# Mutating a nanobody against a DUF2087 domain

A tryptophan sits on a loop of the target, a DUF2087 domain-containing protein from Bacilli, with short strands and acidic side chains around it. The starting binder, a 114-residue nanobody, is modelled against this patch. All structures and binding effects here come from computation, not measurement.

Target sequence: MDKIVERFMKDDKIQTIPRKEKDKIALLQYLCREFEIGHAYSEKEVNRILKRFYNDFAILRRYLVDYQLLQRDLEGKWYELAQSHHDDETSTVE

Starting nanobody: QVQLVETGGGLVQPGGSLRLSCTASGFTFSLYMMTWYRQAPGKQRELVAVIGRLGTSTNYTDSVRGRFTISRDNTKNMVYLQMNSLKPEDTAVYYCNVQPSDSWGQGTQVTVSS

Predicted structure:
Amino acid sequence: MDKIVERFMKDDKIQTIPRKEKDKIALLQYLCREFEIGHAYSEKEVNRILKRFYNDFAILRRYLVDYQLLQRDLEGKWYELAQSHHDDETSTVE
Amino acid sequence: QVQLVETGGGLVQPGGSLRLSCTASGFTFSLYMMTWYRQAPGKQRELVAVIGRLGTSTNYTDSVRGRFTISRDNTKNMVYLQMNSLKPEDTAVYYCNVQPSDSWGQGTQVTVSS
Repeated sequence: MDKIVERFMKDDKIQTIPRKEKDKIALLQYLCREFEIGHAYSEKEVNRILKRFYNDFAILRRYLVDYQLLQRDLEGKWYELAQSHHDDETSTVE
Repeated sequence: QVQLVETGGGLVQPGGSLRLSCTASGFTFSLYMMTWYRQAPGKQRELVAVIGRLGTSTNYTDSVRGRFTISRDNTKNMVYLQMNSLKPEDTAVYYCNVQPSDSWGQGTQVTVSS
């Protein structure tokens, strides 16, 4: 049982966005379960997935990109699940 | 630092083909979605094609769908754009890109003219 789900969700809806960064990241990582590895999603598809969990899906999408859990093109048209979150500075795009 | 080097551009007649290549370095290439953009004189840079990090998911802007094919080779850190049935409106400088990098290569010029 995911403790983050017990604390911040009810009936698959986010009740409140966690204030602590650790908890926020954990909740966002839980949402990443909805995305298939290697699939490029349109912004509309990402929004539809996220809206199932929270009405302000745009803030979730922004968090997912800001915390490097999703990656996207320059225009924000296509999104892909970021699979590696390593701290190796030579392996990541800044 | 991210470095991207585009090659393969040139002058071709309408209906012709070119294959663009992009060599990437300074990051773990296989972890990132890659894109091709193009910029014609006096116009904003526009997205042409995108390919997911595994090479299995691709998408295109409508004006090139069915004519252009994006592909990648993660063992060589290369992304490609096969351009068939070229039209004068495809004339532009073509760039590959990875986000969130602010780094851009010099691009490669494609000119389609009779």

Numbering is sequential along each chain, with no antibody scheme. Each trial mutates the template, meaning the best design so far, and is compared with it.

## Trial 1: G52→A

Binder G52, in CDR2, only grazes target G38 and E80. In the modelled complex, G52→A is an affinity-enhancing change, and it enters the template.

A52 makes the same light contacts. Nearby, binder T56 gains a hydrogen bond to the target's G38 backbone and binder S57 packs against A40, while binder L54 loses its packing. The methyl group may help settle the loop.

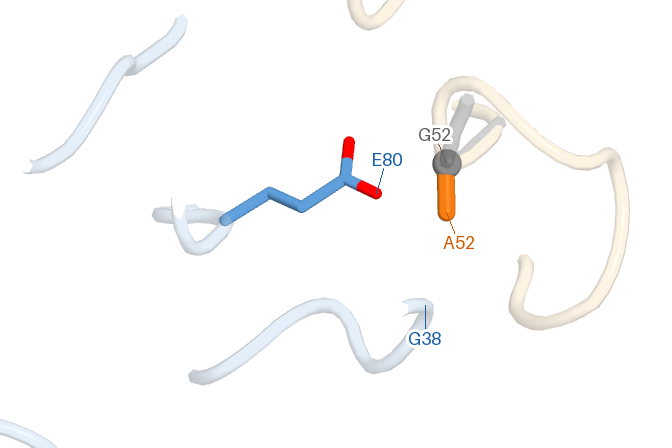
G52→A beside target G38 and E80, with the old side chain gray, the new one orange and target residues blue. Here and below, any dashes link polar atoms that lie close in one sampled model; the description keeps to bonds found in a majority of the models.

## Trial 2: R53→F

Binder R53, in CDR2, forms a backbone hydrogen bond and a salt bridge with target E80. It also packs on E80 and Q83 and bonds to the L81 backbone. R53→F brings a large loss in predicted affinity and is dropped.

The variant cannot be placed reliably. A bulky ring without polar groups probably suits these neighbours poorly.

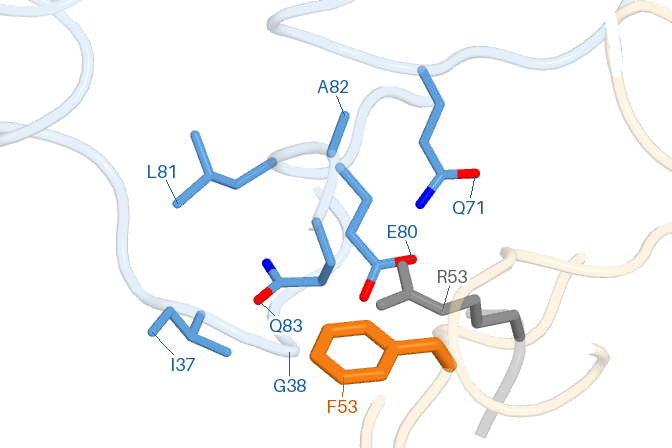
R53→F near target E80, L81 and Q83.

## Trial 3: L31→R/Q99→S/P100→A

Binder L31, in CDR1, bonds through its backbone to target Q71 and packs on Q83. In CDR3, Q99 rests on target D73 and L74, and P100 has no steady contact. The variant is predicted to perform better than the template and replaces it.

R31 adds a hydrogen bond to target H85 and a salt bridge to D88. S99 hydrogen-bonds to target Q71. A100 pairs backbones with target R72 and packs on L74. Removing proline frees a backbone NH, which may permit that pairing, but this trial cannot apportion credit.

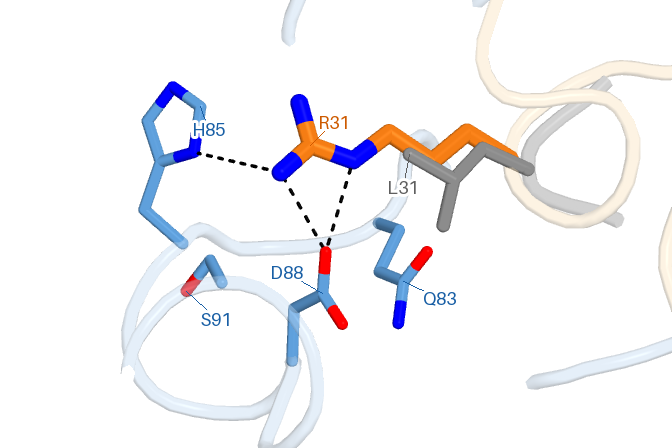
L31→R with target Q83, H85 and D88.

## Trial 4: R53→F

In the updated template, binder R53 keeps its backbone bond to target E80 and its packing on E80 and Q83, but has no salt bridge. R53→F again lowers predicted affinity sharply and is discarded.

No dependable pose emerges. With the salt bridge already absent, the ring itself looks like the problem.

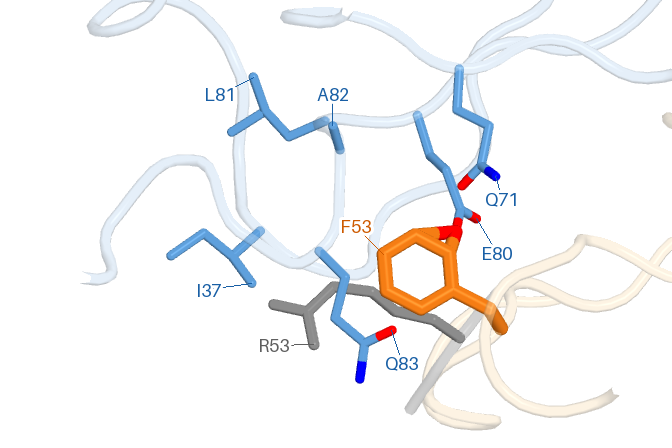
R53→F among target I37, E80 and Q83.

## Trial 5: A52→I

Binder A52 lightly brushes target G38 and E80. With A52→I, the computed binding is weakened, so alanine stays.

I52 packs on target G38, A40 and E80, but binder S57 loses its packing on H39 and binder L47 on W78. The branched side chain probably shifts its neighbours, offsetting the added contact.

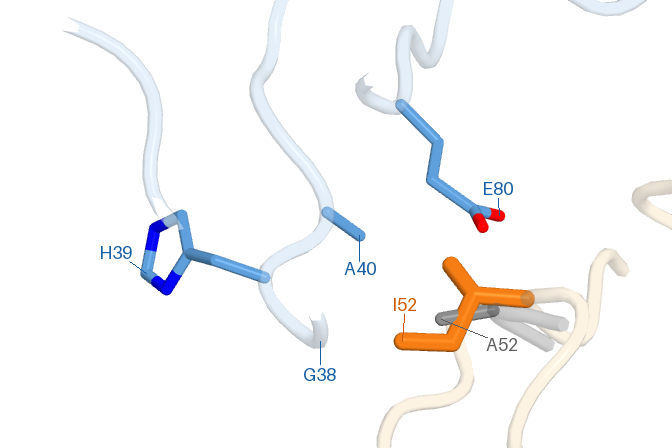
A52→I with target G38, A40 and E80.

## Trial 6: R31→L

Binder R31 contacts target Q71, Q83, H85 and D88. The reversion R31→L is predicted to be affinity-neutral, and the template keeps arginine.

L31 retains the backbone bond to Q71 and the packing on Q83, but loses the H85 bond and D88 salt bridge. These evidently add little, which points to the CDR3 pair as the likelier source of the gain in trial 3.

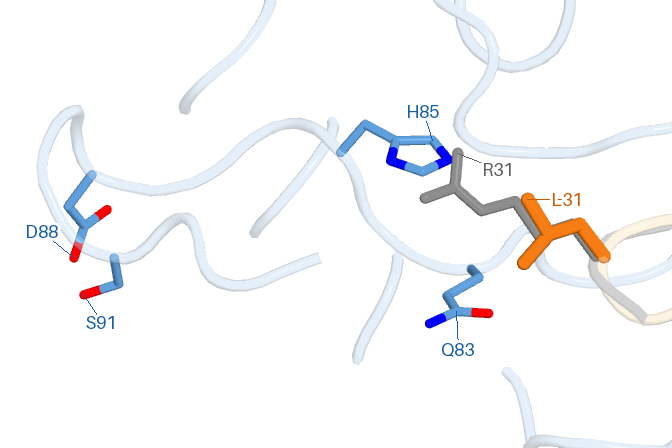
R31→L facing target Q83, H85 and D88.

## Trial 7: M33→N

Binder M33, in CDR1, bonds through its backbone to target Q71 and lies across Q71, R72 and D73. M33→N gives a steep loss in computed affinity and is rejected.

Its pose is too uncertain to read. Short, polar asparagine probably cannot cover the strand as methionine does.

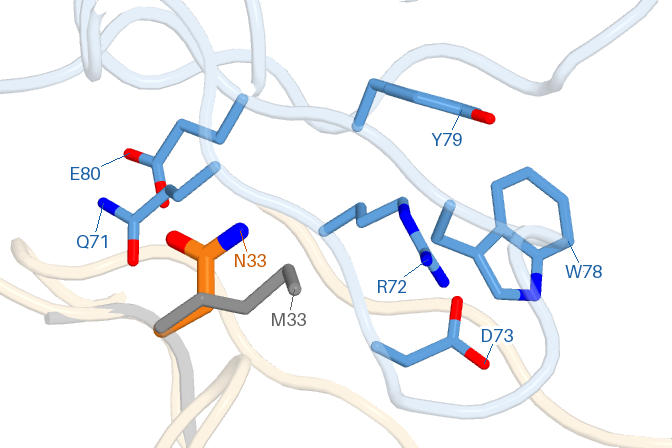
M33→N laid onto the template's pose, near target Q71, R72, D73 and W78.

## Trial 8: Y32→R/L54→A/S57→A

Binder Y32 skims target Q71, and L54 skims I37 and E80. Binder S57 packs on target H39 and A40 and hydrogen-bonds to the A40 backbone. The variant is predicted to perform far worse than the template, which stands.

There is no trustworthy pose. Losing the serine hydroxyl is a plausible cause, but any of the three mutations could contribute.

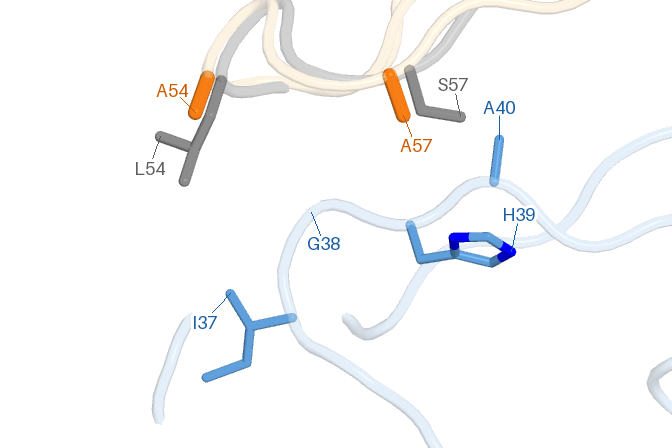
L54→A and S57→A beside target I37, G38, H39 and A40.

## Trial 9: L54→I

Binder L54, in CDR2, makes only glancing contact with target I37 and E80. L54→I lowers predicted affinity and is not kept.

I54 packs on target G38 and binder R53 regains its salt bridge, while binder L47 loses its packing on W78. These contacts do not clearly explain the decline.

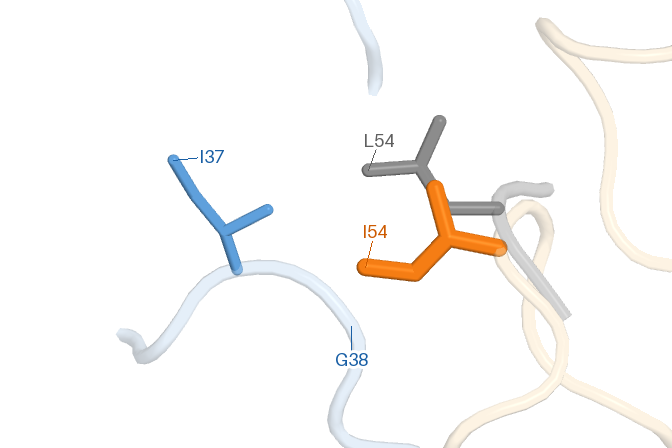
L54→I next to target I37 and G38.

## Trial 10: R53→S

Binder R53 packs on target E80 and Q83, with a backbone bond to E80. With R53→S, modelled binding is improved, and this variant becomes the template.

S53 keeps the backbone bond and adds side-chain hydrogen bonds to E80 and Q83. Binder M33 now packs on target W78, and binder L54 on G38. A small hydroxyl side chain seems to satisfy these polar partners while letting the surfaces fit closely.

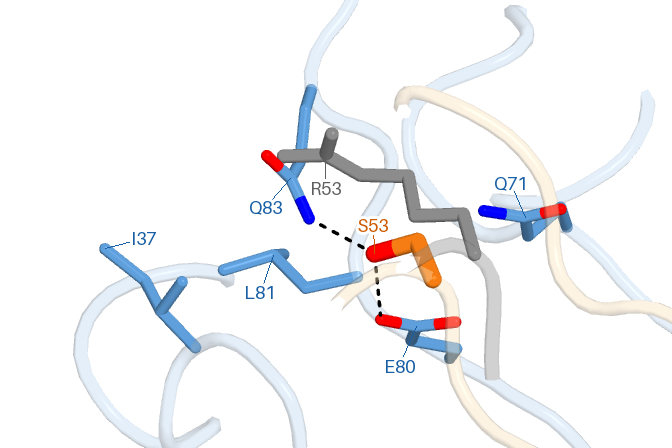
R53→S with target E80 and Q83.

## Trial 11: S53→L

Binder S53 hydrogen-bonds to target E80 and Q83. S53→L is computed to be an affinity-reducing change, so serine remains.

L53 keeps the backbone bond and packs on target I37 and E80, but the side-chain bonds vanish, as does binder T56's bond to G38. Together with phenylalanine, this suggests that hydrophobic bulk is a poor substitute for polar contact here.

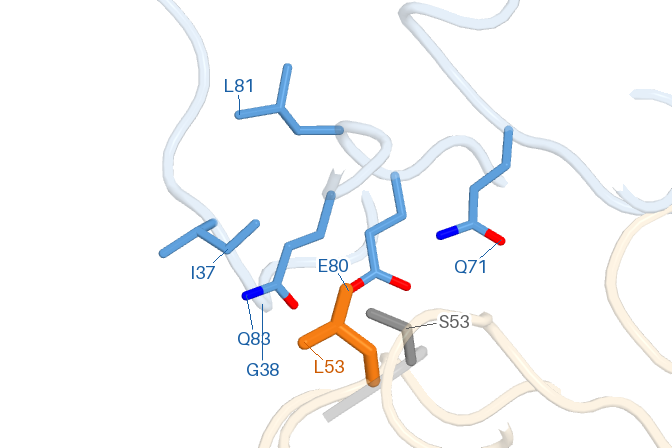
S53→L near target I37, E80 and Q83.

## Trial 12: A52→E/S57→L/A100→L

Binder A52 grazes target G38, A40 and E80. Binder S57 packs on H39 and bonds to the A40 backbone, and binder A100 pairs backbones with R72. The variant shows a large predicted loss in affinity and is set aside.

No convincing pose results. All three side chains grow, a hydroxyl disappears and a negative charge arrives near target E80, but these effects cannot be separated.

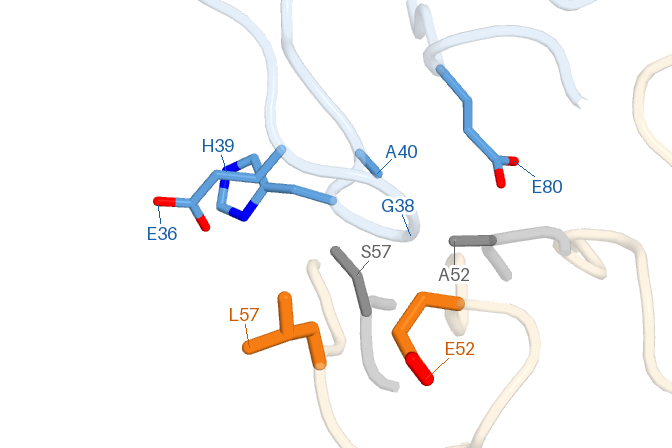
A52→E and S57→L with target G38, H39, A40 and E80.

## Trial 13: Y32→T

Binder Y32, in CDR1, scarcely reaches target Q71. Y32→T is predicted to perform worse than the template and is dropped.

T32 just brushes target Q71 and E80, and binder T56 loses its bond to the G38 backbone. Direct contacts explain little, so the ring may instead support the binder's own loops.

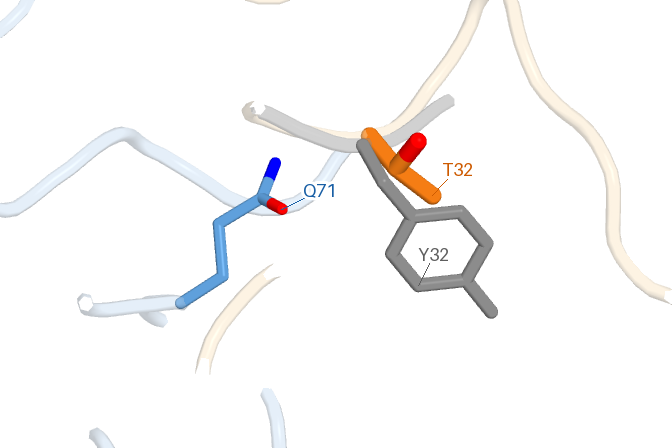
Y32→T beside target Q71.

## Trial 14: V50→S

Binder V50, in CDR2, packs on target W78. V50→S lowers modelled affinity, and valine is retained.

S50 hardly reaches the tryptophan, and binder L47 loses its packing there too. The indole ring probably needs the nonpolar cover that valine provides.

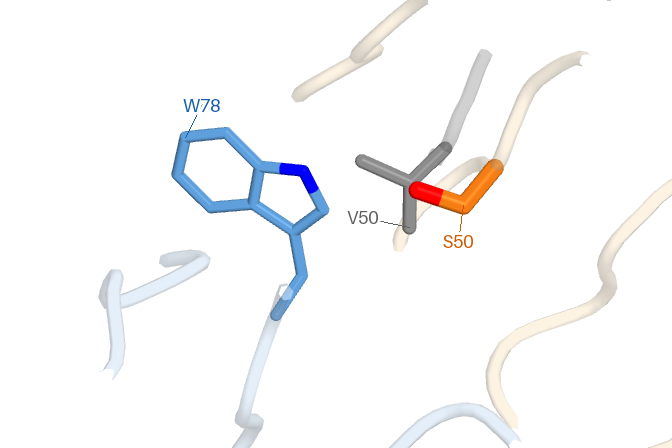
V50→S against target W78.

## Trial 15: Y32→F

Binder Y32 has only its faint contact with target Q71. With Y32→F, predicted binding is essentially unchanged, and the template keeps tyrosine.

F32 makes the same faint contact. Set against the threonine result, this suggests that the ring matters and its hydroxyl is dispensable.

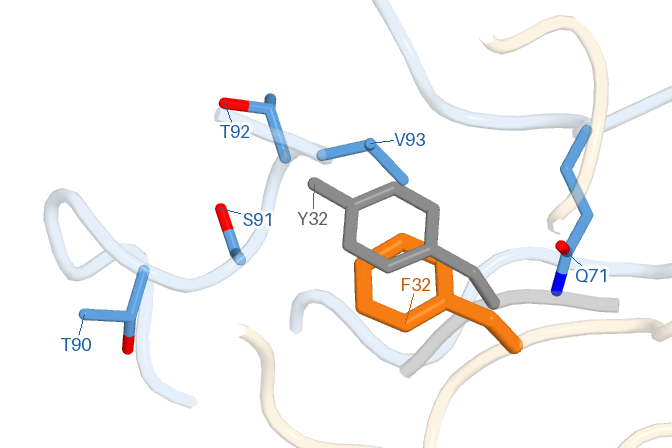
Y32→F with target Q71, T92 and V93.

## Trial 16: M33→W

Binder M33 packs on target Q71, R72 and W78 and keeps its backbone bond to Q71. M33→W is predicted to be a strongly affinity-reducing change and is rejected.

The variant has no reliable pose. Since both a shorter polar residue and a larger aromatic one fare badly, the space probably suits a slim, flexible, nonpolar chain.

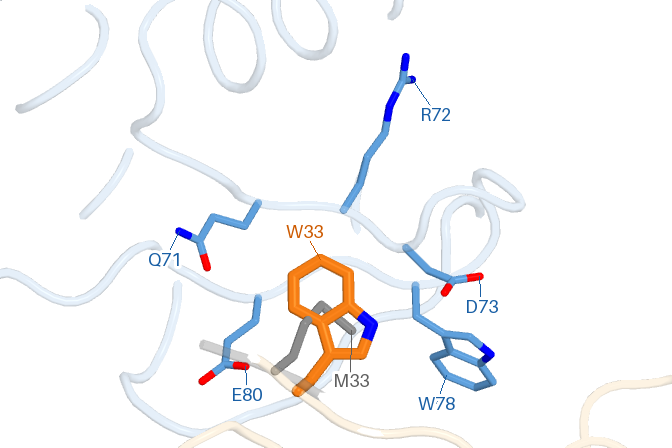
M33→W among target Q71, R72 and W78.

## Trial 17: S57→P

Binder S57 packs on target H39 and hydrogen-bonds to the A40 backbone. S57→P produces a large loss in computed affinity and is not adopted.

P57 packs on H39 and A40, but the hydrogen bond is gone, along with binder T56's bond to G38. Proline has no donor and constrains the backbone, which probably disturbs CDR2's fit along this loop.

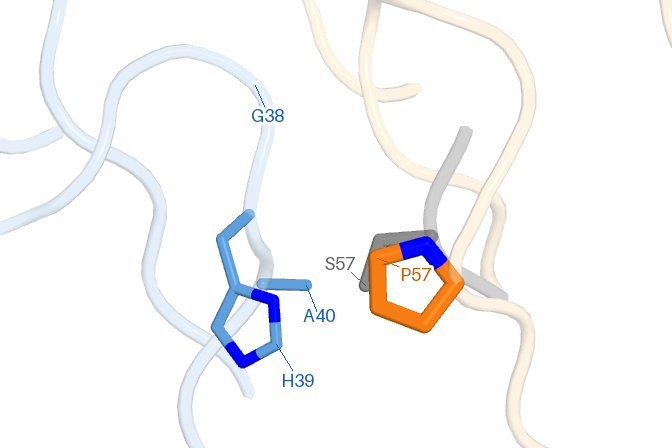
S57→P beside target G38, H39 and A40.

## The best design

The template from trial 10 is the best overall, carrying L31→R/G52→A/R53→S/Q99→S/P100→A. It is predicted to bind far better than the starting nanobody, with a confidently modelled interface.

Final sequence: QVQLVETGGGLVQPGGSLRLSCTASGFTFSRYMMTWYRQAPGKQRELVAVIASLGTSTNYTDSVRGRFTISRDNTKNMVYLQMNSLKPEDTAVYYCNVSASDSWGQGTQVTVSS

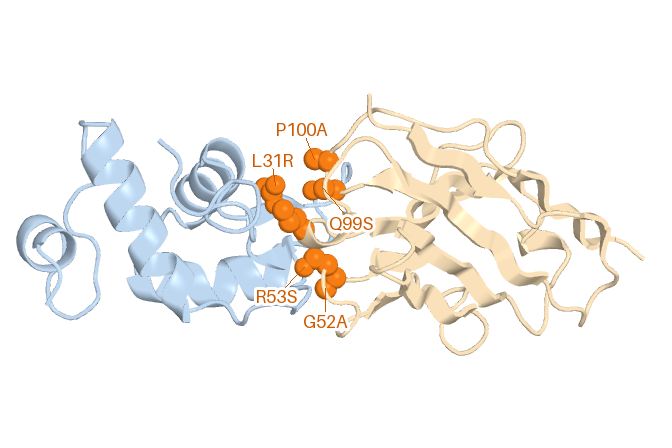
The final complex, with the target pale blue, the binder pale orange and side chains that differ from the start as orange spheres.

## What this target wants from a binder

The predictions favor nonpolar cover for target W78, supplied by binder M33, L47 and V50, with N59 alongside. The target's Q71–R72 strand takes hydrogen bonds from the backbones of binder residues 31, 33 and 100 and from S99, though S99 and A100 are only tested together. Framework Y37 and W104, never mutated, meet the target's L74–E75 loop.

In CDR2, the models prefer small residues: alanine at 52, serine at 53 to bond with target E80 and Q83, and serine at 57 to bond with the A40 backbone. Leucine beats isoleucine at 54. In CDR1, position 32 favors an aromatic ring, while 31 accepts arginine or leucine.

The predictions argue against bulk at 52, hydrophobic side chains at 53, serine at 50, proline at 57, and replacing M33 with asparagine or tryptophan. An added salt bridge or extra packing does not by itself raise predicted affinity.